The target is a DUF7344 domain-containing protein from Halostella.

Target sequence: MAPTDRTLDAESQNVTSTSLDEIFGTLANEKRRFTLYYLRERPTTTVDELADVLATKALVDTPTLSLSGYRDEMLIRLDHVHLQKLEATSLVTYDRETGRVALAALPPVVESVLDHAMPMERVDLADAFGVEIG

Starting binder sequence: SRRRRRRRLRELDEEIQAIVVALHEFEAAHGNLRDASPEELRQYRRARRRLYRLVREFFRVLRQ

Folding the sequences together gives this model.
Amino acid sequence: MAPTDRTLDAESQNVTSTSLDEIFGTLANEKRRFTLYYLRERPTTTVDELADVLATKALVDTPTLSLSGYRDEMLIRLDHVHLQKLEATSLVTYDRETGRVALAALPPVVESVLDHAMPMERVDLADAFGVEIG
Amino acid sequence: SRRRRRRRLRELDEEIQAIVVALHEFEAAHGNLRDASPEELRQYRRARRRLYRLVREFFRVLRQ
């Protein structure tokens, strides 16, 4: 029966469709990890704000010749690559029409990876990303 | 106006670059922060927060 099959398929996709390989592949990029670090402090944002934040971090870590050029490249990569990968593994939701990005419920394995990885990276979330504005 | 916007961007860029240089020099002088006093770390963190605010303002003005 189609309703039963559809229901089982949806639950299977939601529970078992995201493999560990897909999760680790999604986490194997510093920009995607930083997006998740940021969203854990600010669970709802926009792709434009993320581009600003990631470009700002890159500038502080490694000065560039052009603030606007690098920010625009970051926005394109966020929209076309990074947010798609994060959404495909159900770690974020991304509404392209509004630009809204929100943290989804993270699996415990993802939380564990981020908790262990963040001290090894140059991340100063409380001081660096303006979390105190809210 | 376009001229006022361009002047604002230039002013922001100048302050941004000055803070970036100062932060990198501070990190180098203090063993990547290991040798900084608590007061110096508070000032360093304040400067980093100001830097992030200025860069985000730069991008906001740029998009107008």
């Amino acid at each position: 029966m189609a309703p039963t099959d559809r229901t089982l398929d949806a639950e299977s996709q939601n529970v078992t469709s995201t493999s560990l390989d897909e999760i680790f592949g999604t986490l194997a990029n510093e920009k995607r990890r930083f997006t998740l670090y940021y969203l854990r402090e600010r669970p709802t944002t926009t792709v434009d704000e993320l581009a600003d934040v990631l470009a700002t971090k890159a500038l502080v870590d490694t000065p560039t010749l052009s603030l606007s050029g690098y920010r625009d490249e970051m926005l394109i990569r966020l929209d076309h690559v990074h947010l798609q990968k994060l959404e495909a593994t159900s770690l974020v939701t991304y509404d392209r029409e509004t630009g809204r990005v929100a943290l989804a419920a993270l699996p415990p394995v993802v939380e564990s990876v981020l908790d262990h990885a963040m001290p090894m990276e140059r991340v100063d979330l409380a001081d660096a990303f303006g979390v105190e504005i809210g | 106006s376009r001229r006022r916007r361009r002047r604002r961007l230039r002013e922001l860029d100048e302050e941004i670059q000055a803070i970036v240089v100062a932060l990198h020099e501070f990190e180098a002088a203090h063993g990547n922060l290991r040798d900084a006093s608590p007061e110096e770390l508070r000032q360093y963190r304040r400067a980093r927060r100001r830097l992030y605010r200025l860069v985000r303002e730069f991008f906001r003005v740029l998009r107008q």

All structures and binding effects here come from computation, and none has been measured in a lab.

The first mutant is F59W, on the binder's second helix, where Phe59 rests against the target's Asp52, Ala55, Leu67 and Arg71. Placed in the starting design, F59W leaves predicted binding about where it was. The tryptophan version can't be positioned on the target with confidence, so there is no telling what the bigger ring touches. The starting design remains the current lead.

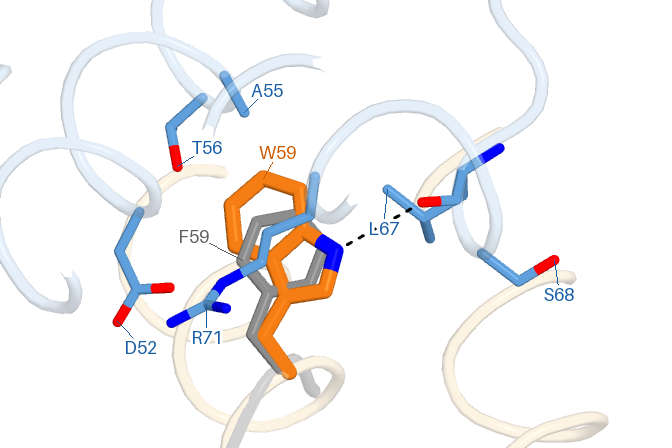
F59W with the target's Asp52, Leu67 and Arg71 among the residues drawn; in the close-ups the old side chain is gray, the new one orange and the target's residues blue. Dashes in these pictures mark polar contacts in a single prediction; the text goes by what most predictions agree on, which may be fewer bonds.

R45L, also on the second helix, replaces an arginine that only grazes the target's Asp127. Computed for R45L: essentially unaltered binding. The leucine finds no lasting partner, though the binder shifts and picks up contacts elsewhere, including a salt bridge from its Arg48 to the target's Asp61. Position 45 is probably too peripheral to matter much, and the edit is left behind.

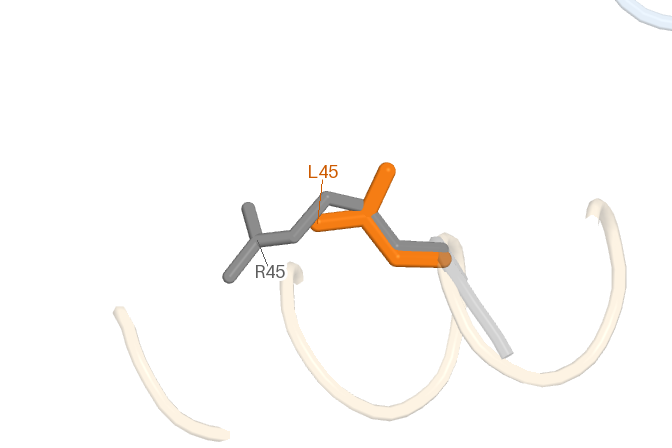
R45L, with the old binder overlaid on the new pose and no target residue near enough to draw.

Next is L51F, where the second helix's Leu51 touches the target's Val60. Under L51F, the interface is predicted to become much stronger. The phenylalanine spans Thr56, Leu59 and Val60 on the target, and the likely explanation is that a broad ring covers this largely nonpolar helix face better than leucine can. The binder also resettles, giving up some second-helix contacts while its Asp13 and Gln17 gain hydrogen bonds to the target's backbone. This mutant becomes the current lead.

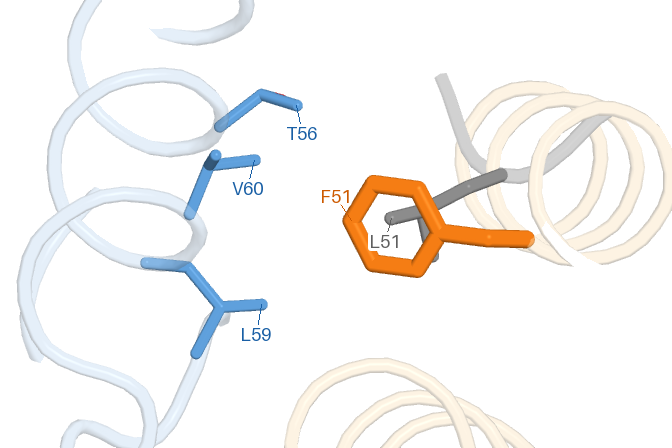
L51F beside the target's Thr56, Leu59 and Val60.

R56F changes a second-helix arginine that, in this pose, just brushes the target's Asp127 and Ala128. Predicted binding strength for the R56F variant is far lower than for the current lead. The ring does find the target's Phe129 and Gly130, so the contacts alone don't explain the drop. My guess is that this acidic neighborhood suits a flexible, positive side chain better than a greasy one.

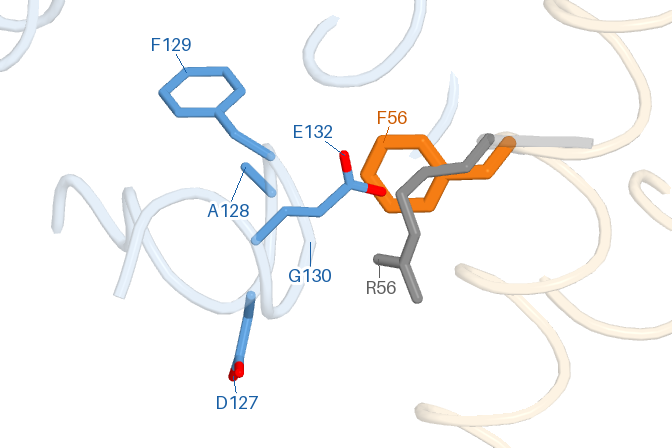
R56F with the target's Asp127, Ala128, Phe129, Gly130 and Glu132.

R63E reverses a charge near the end of the second helix. Arg63 forms a salt bridge with the target's Asp52, while also sitting near the like-charged Arg71. The computed verdict on R63E: affinity-reducing. The glutamate holds no steady contact. Presumably the lost bridge, plus a negative charge facing the target's Asp48, Glu49 and Asp52, outweighs any relief from repelling Arg71.

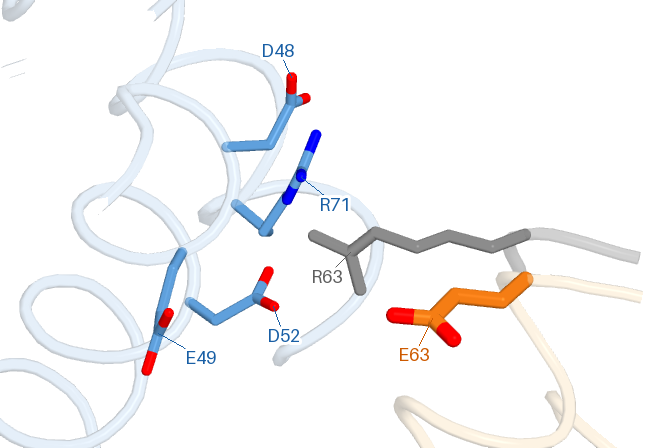
R63E near the target's Asp48, Glu49, Asp52 and Arg71.

Over on the first helix, D13N alters an aspartate that touches the target's Ser66 and hydrogen-bonds to the backbone of Leu67. What D13N does, basically, is reduce predicted binding. Asparagine keeps only a glancing contact with Leu67, and new hydrogen bonds elsewhere don't make up for it. The two side chains are nearly the same size, which suggests the charged carboxylate matters, as it is the stronger acceptor for a backbone NH.

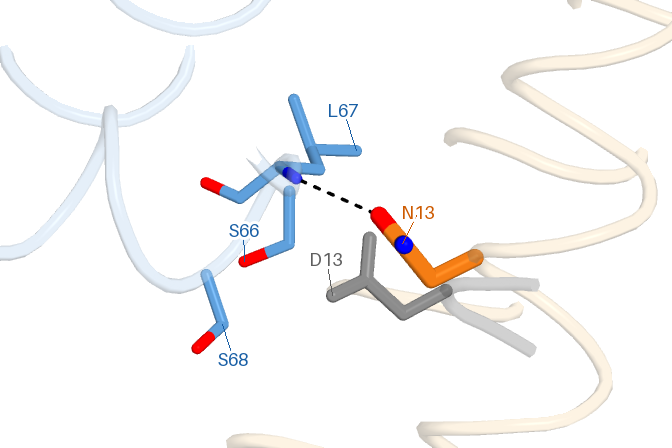
D13N alongside the target's Ser66, Leu67 and Ser68.

R48H swaps out a second-helix arginine that is salt-bridged to the target's Asp124. In the current lead, this edit shifts modelled binding unfavorably. Histidine makes no stable contact, and the binder's Phe51 also loses touch with the target's Leu59. Being shorter and mostly neutral, histidine is probably a poor substitute for reaching that acidic loop.

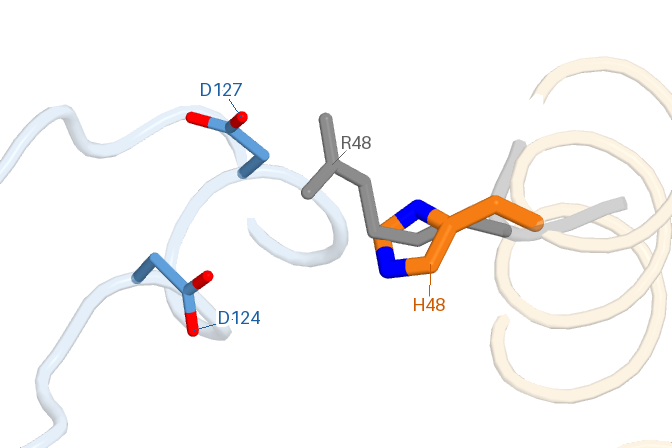
R48H with the target's Asp124 and Asp127.

V55D sits in the middle of the second helix, where Val55 nestles against the target's Thr56 and Leu67. Computed for V55D: much weaker binding. No reliable arrangement of the complex emerges, so the reason has to be inferred. Burying a carboxylate beside a leucine means stripping away its water with little in return, and aspartate is a poor helix former too.

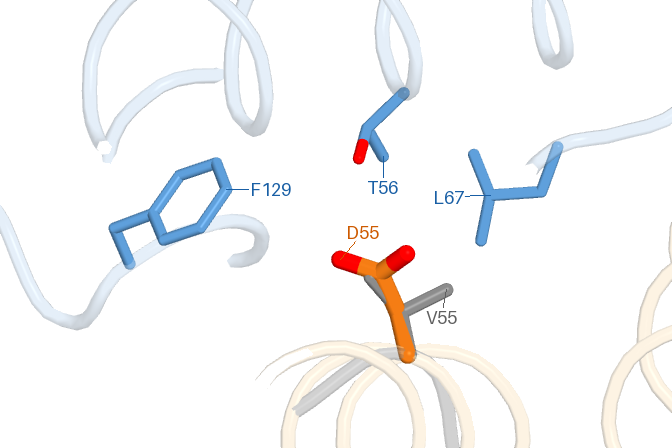
V55D overlaid on the earlier design's pose, with the target's Thr56, Leu67 and Phe129.

L62Q changes a leucine late in the second helix that has only a light contact with the target's Arg71. With L62Q, the interface is expected to become much weaker. Glutamine skims Arg71 and Asp72, and so small a change in contacts doesn't account for so large an effect. The leucine may help hold the binder's own helices together, but that is speculation.

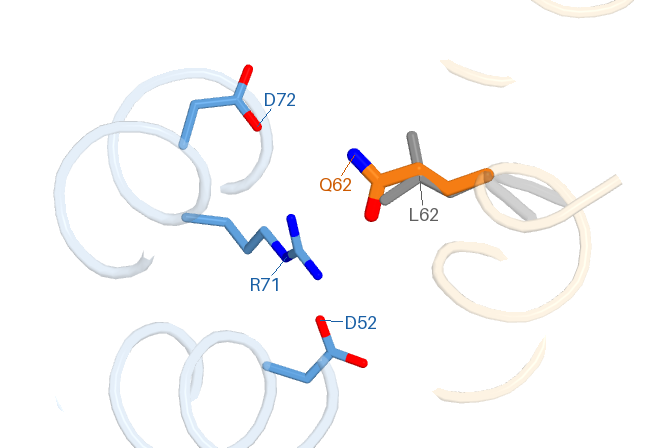
L62Q near the target's Asp52, Arg71 and Asp72.

H24W enlarges a first-helix residue that lies against Pro63 in a target loop. Binding for the H24W variant is predicted to be far stronger than for the current lead. Tryptophan keeps the same partner, and its wide aromatic face plausibly makes a better seat for the proline ring. Elsewhere, the binder's Asp13 gains a hydrogen bond to the backbone of the target's Ser68, while some contacts disappear, including the bridge from binder Arg48 to target Asp124. The current lead now carries both L51F and H24W.

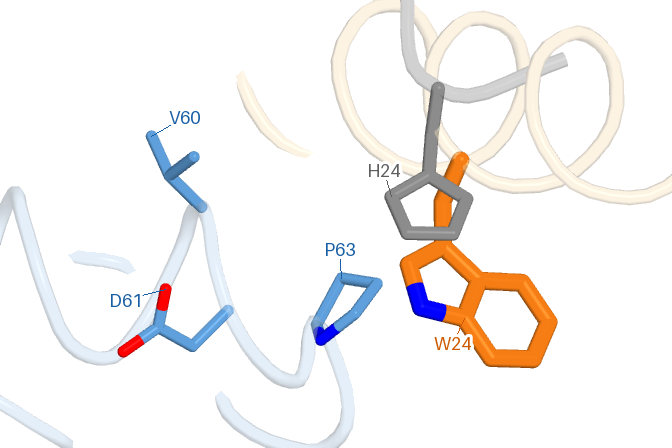
H24W with the target's Val60, Asp61 and Pro63.

One helical turn away, V20A trims a valine that touches the target's Leu59 and Pro63. The prediction for V20A: affinity-enhancing. Alanine keeps only Leu59, but the binder's Ile16 now reaches the target's Leu67, and its Gln17 hydrogen-bonds to the backbone of Leu65. A smaller side chain probably lets the first helix settle closer, and alanine's liking for helices may help. V20A joins the current lead.

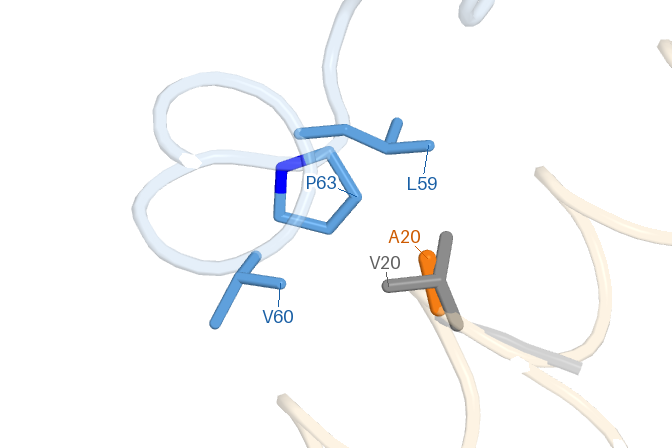
V20A beside the target's Leu59, Val60 and Pro63.

R56Y returns to the binder's Arg56, which by now hydrogen-bonds to the backbone of the target's Asp127 and leans on Ala128. In the model, what R56Y does is cut binding sharply. Tyrosine merely grazes Ala128, and the hydrogen bond is gone. A hydroxyl on a stiff ring apparently can't stand in for arginine's charge and flexible reach.

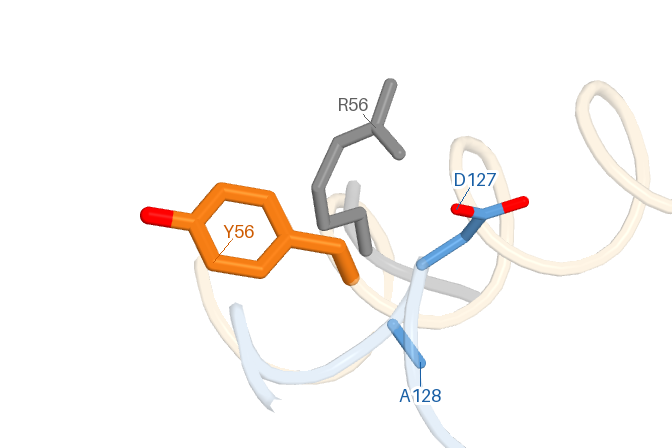
R56Y with the target's Asp127 and Ala128.

F51W puts a larger ring where the binder's Phe51 covers the target's Leu59 and Val60. Introduced into the current lead, it moves predicted binding strongly in the wrong direction. The complex has no trustworthy pose to inspect. Since phenylalanine beats both leucine and tryptophan here, the site likely has room for a single ring but not a fused pair.

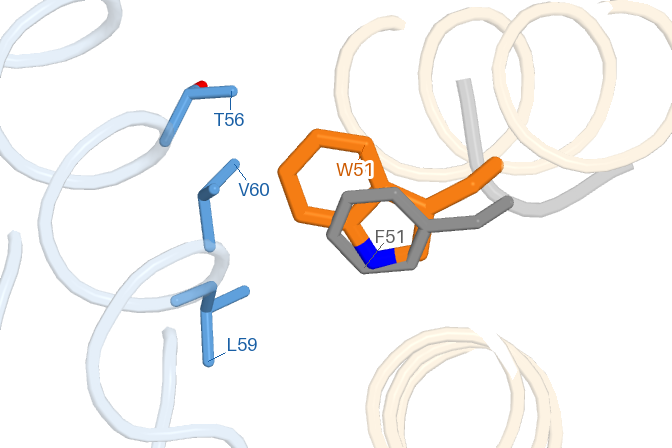
F51W with the target's Thr56, Leu59 and Val60.

A20M lengthens the binder's Ala20, which touches the target's Leu59. Computed for A20M: far weaker binding. Where this mutant would sit is uncertain, but the result fits the idea that position 20 is cramped. Alanine outperforms valine, and methionine may well prop the first helix away from the target.

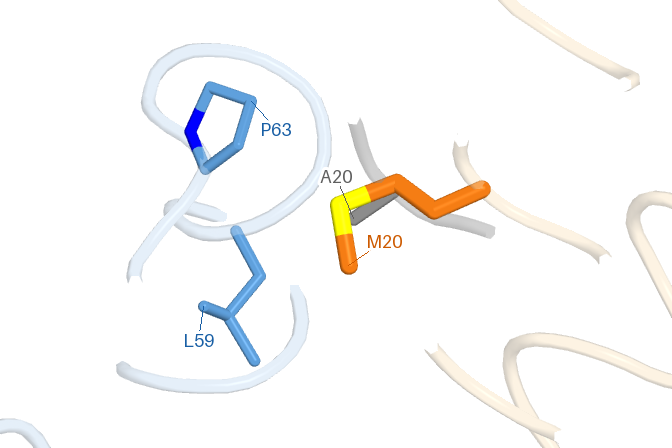
A20M near the target's Leu59 and Pro63.

F58Y adds a hydroxyl to a second-helix ring that contacts the target's Leu67 and Ser68. Under F58Y, the modelled interface comes out neither clearly stronger nor weaker. Tyrosine keeps Leu67 and lets go of Ser68, suggesting that the ring does the work and the hydroxyl adds little. The current lead keeps Phe58.

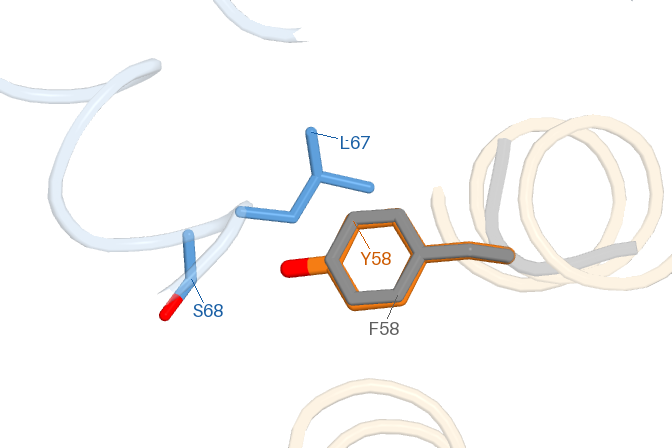
F58Y beside the target's Leu67 and Ser68.

R56W again replaces the binder arginine that engages the target's Asp127 backbone and Ala128. Going by the prediction, binding for the R56W variant seems far weaker than for the current lead. Tryptophan meets the target's Ile133 instead, and the binder's Asp13 and Gln17 lose some of their hold on the far side of the site. Extra nonpolar surface apparently doesn't pay for the missing charge and hydrogen bond.

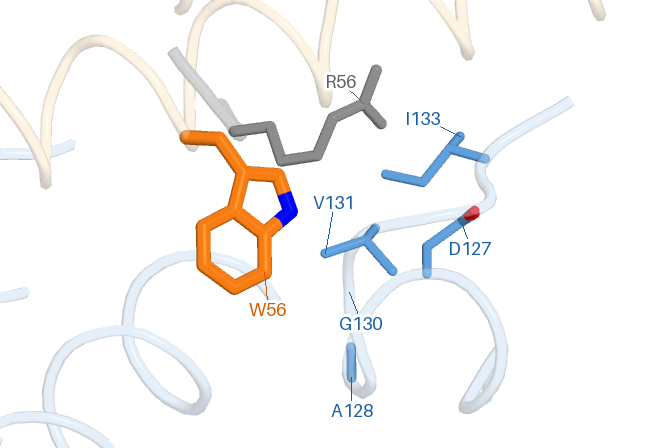
R56W with the target's Asp127, Ala128, Gly130, Val131 and Ile133.

Y52R changes a second-helix tyrosine lying across the target's Leu125, Asp127 and Ala128. The computed call on Y52R: affinity-reducing. Arginine does form a salt bridge with Asp127, but it gives up Leu125 and Ala128. An exposed ion pair is probably worth less than the ring's packing, so a nearby acid isn't reason enough to install a positive charge.

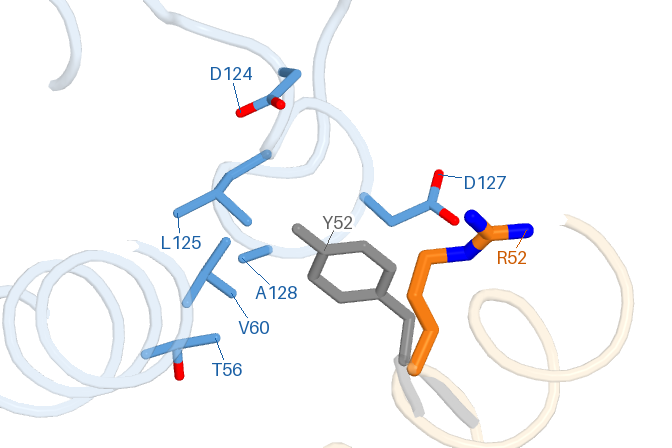
Y52R with target residues including Asp124, Leu125, Asp127 and Ala128.

I16F edits the first helix where Ile16 meets the target's Leu67. Basically, I16F is predicted to reduce binding a great deal. The calculation doesn't settle on a dependable complex. The binder's Val55, Phe58 and Phe59 already surround that same leucine, so another ring may simply overcrowd it.

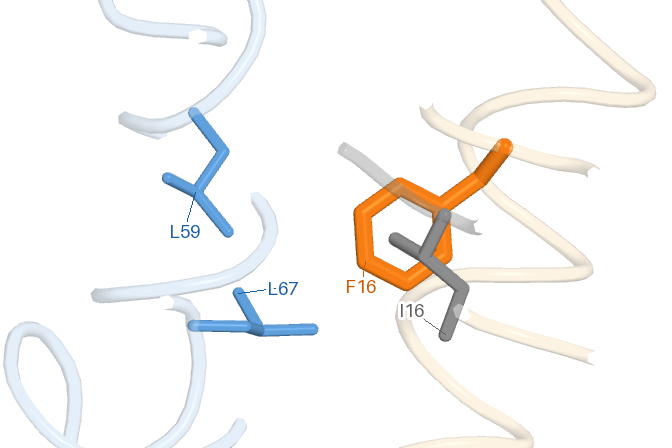
I16F near the target's Leu59 and Leu67.

R56I puts a branched aliphatic residue in place of the binder's Arg56, with its backbone hydrogen bond to the target's Asp127 and its contact with Ala128. Placed in the current lead, R56I shifts predicted binding very unfavorably. Isoleucine touches the target's Thr56 instead, and the binder's Asp13 loses hydrogen bonds to the target's Ser66 and Ser68. As with the aromatic replacements, the likely problem is the lack of a long, positive hydrogen-bond donor.

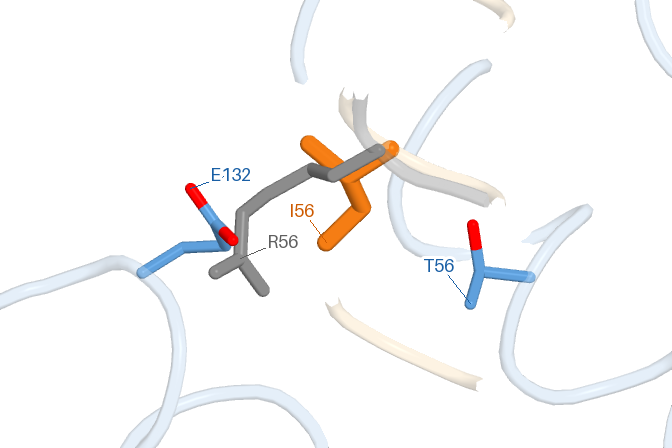
R56I, with the old binder overlaid on the new pose and the target's Thr56 and Glu132 drawn.

The best design overall combines L51F, H24W and V20A. It is predicted to bind far better than the starting design, and its interface is modelled with confidence.

Final binder sequence: SRRRRRRRLRELDEEIQAIAVALWEFEAAHGNLRDASPEELRQYRRARRRFYRLVREFFRVLRQ

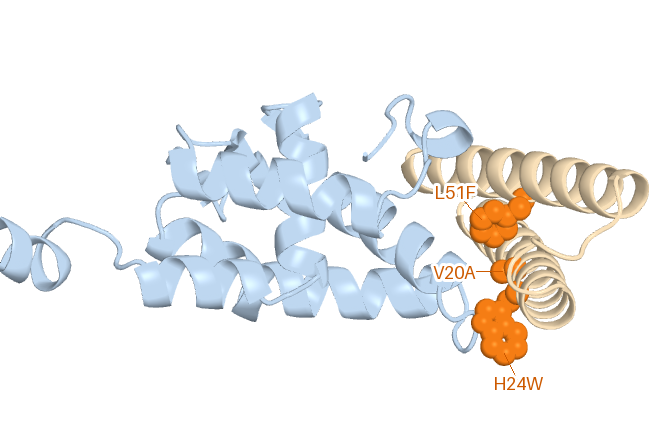
The whole final complex, with the target pale blue, the binder pale orange and the side chains that differ from the start as orange spheres.

For this target, the predictions favor a closely fitted nonpolar center. On the binder, that means phenylalanine at 51 over the target's Leu59 and Val60, tryptophan at 24 against Pro63, and a small alanine at 20. Around the target's Leu67, they favor keeping the binder's Ile16 and Val55, with aromatic rings at 58 and 59, where tyrosine and tryptophan respectively bring no clear gain. The binder's Tyr52 and Leu62 are also worth keeping.

At the edges, they favor aspartate at binder position 13 for the target's Ser66 to Ser68 stretch, arginine at 56 for the Asp127 backbone, and arginine at 63 for Asp52. Arginine also beats histidine at 48, although its salt bridge is absent from the final model. The things to avoid are oversized side chains at 16, 20 and 51, a charge at 52 or 55, glutamine at 62, an acid at 63, and aromatic or aliphatic replacements for Arg56.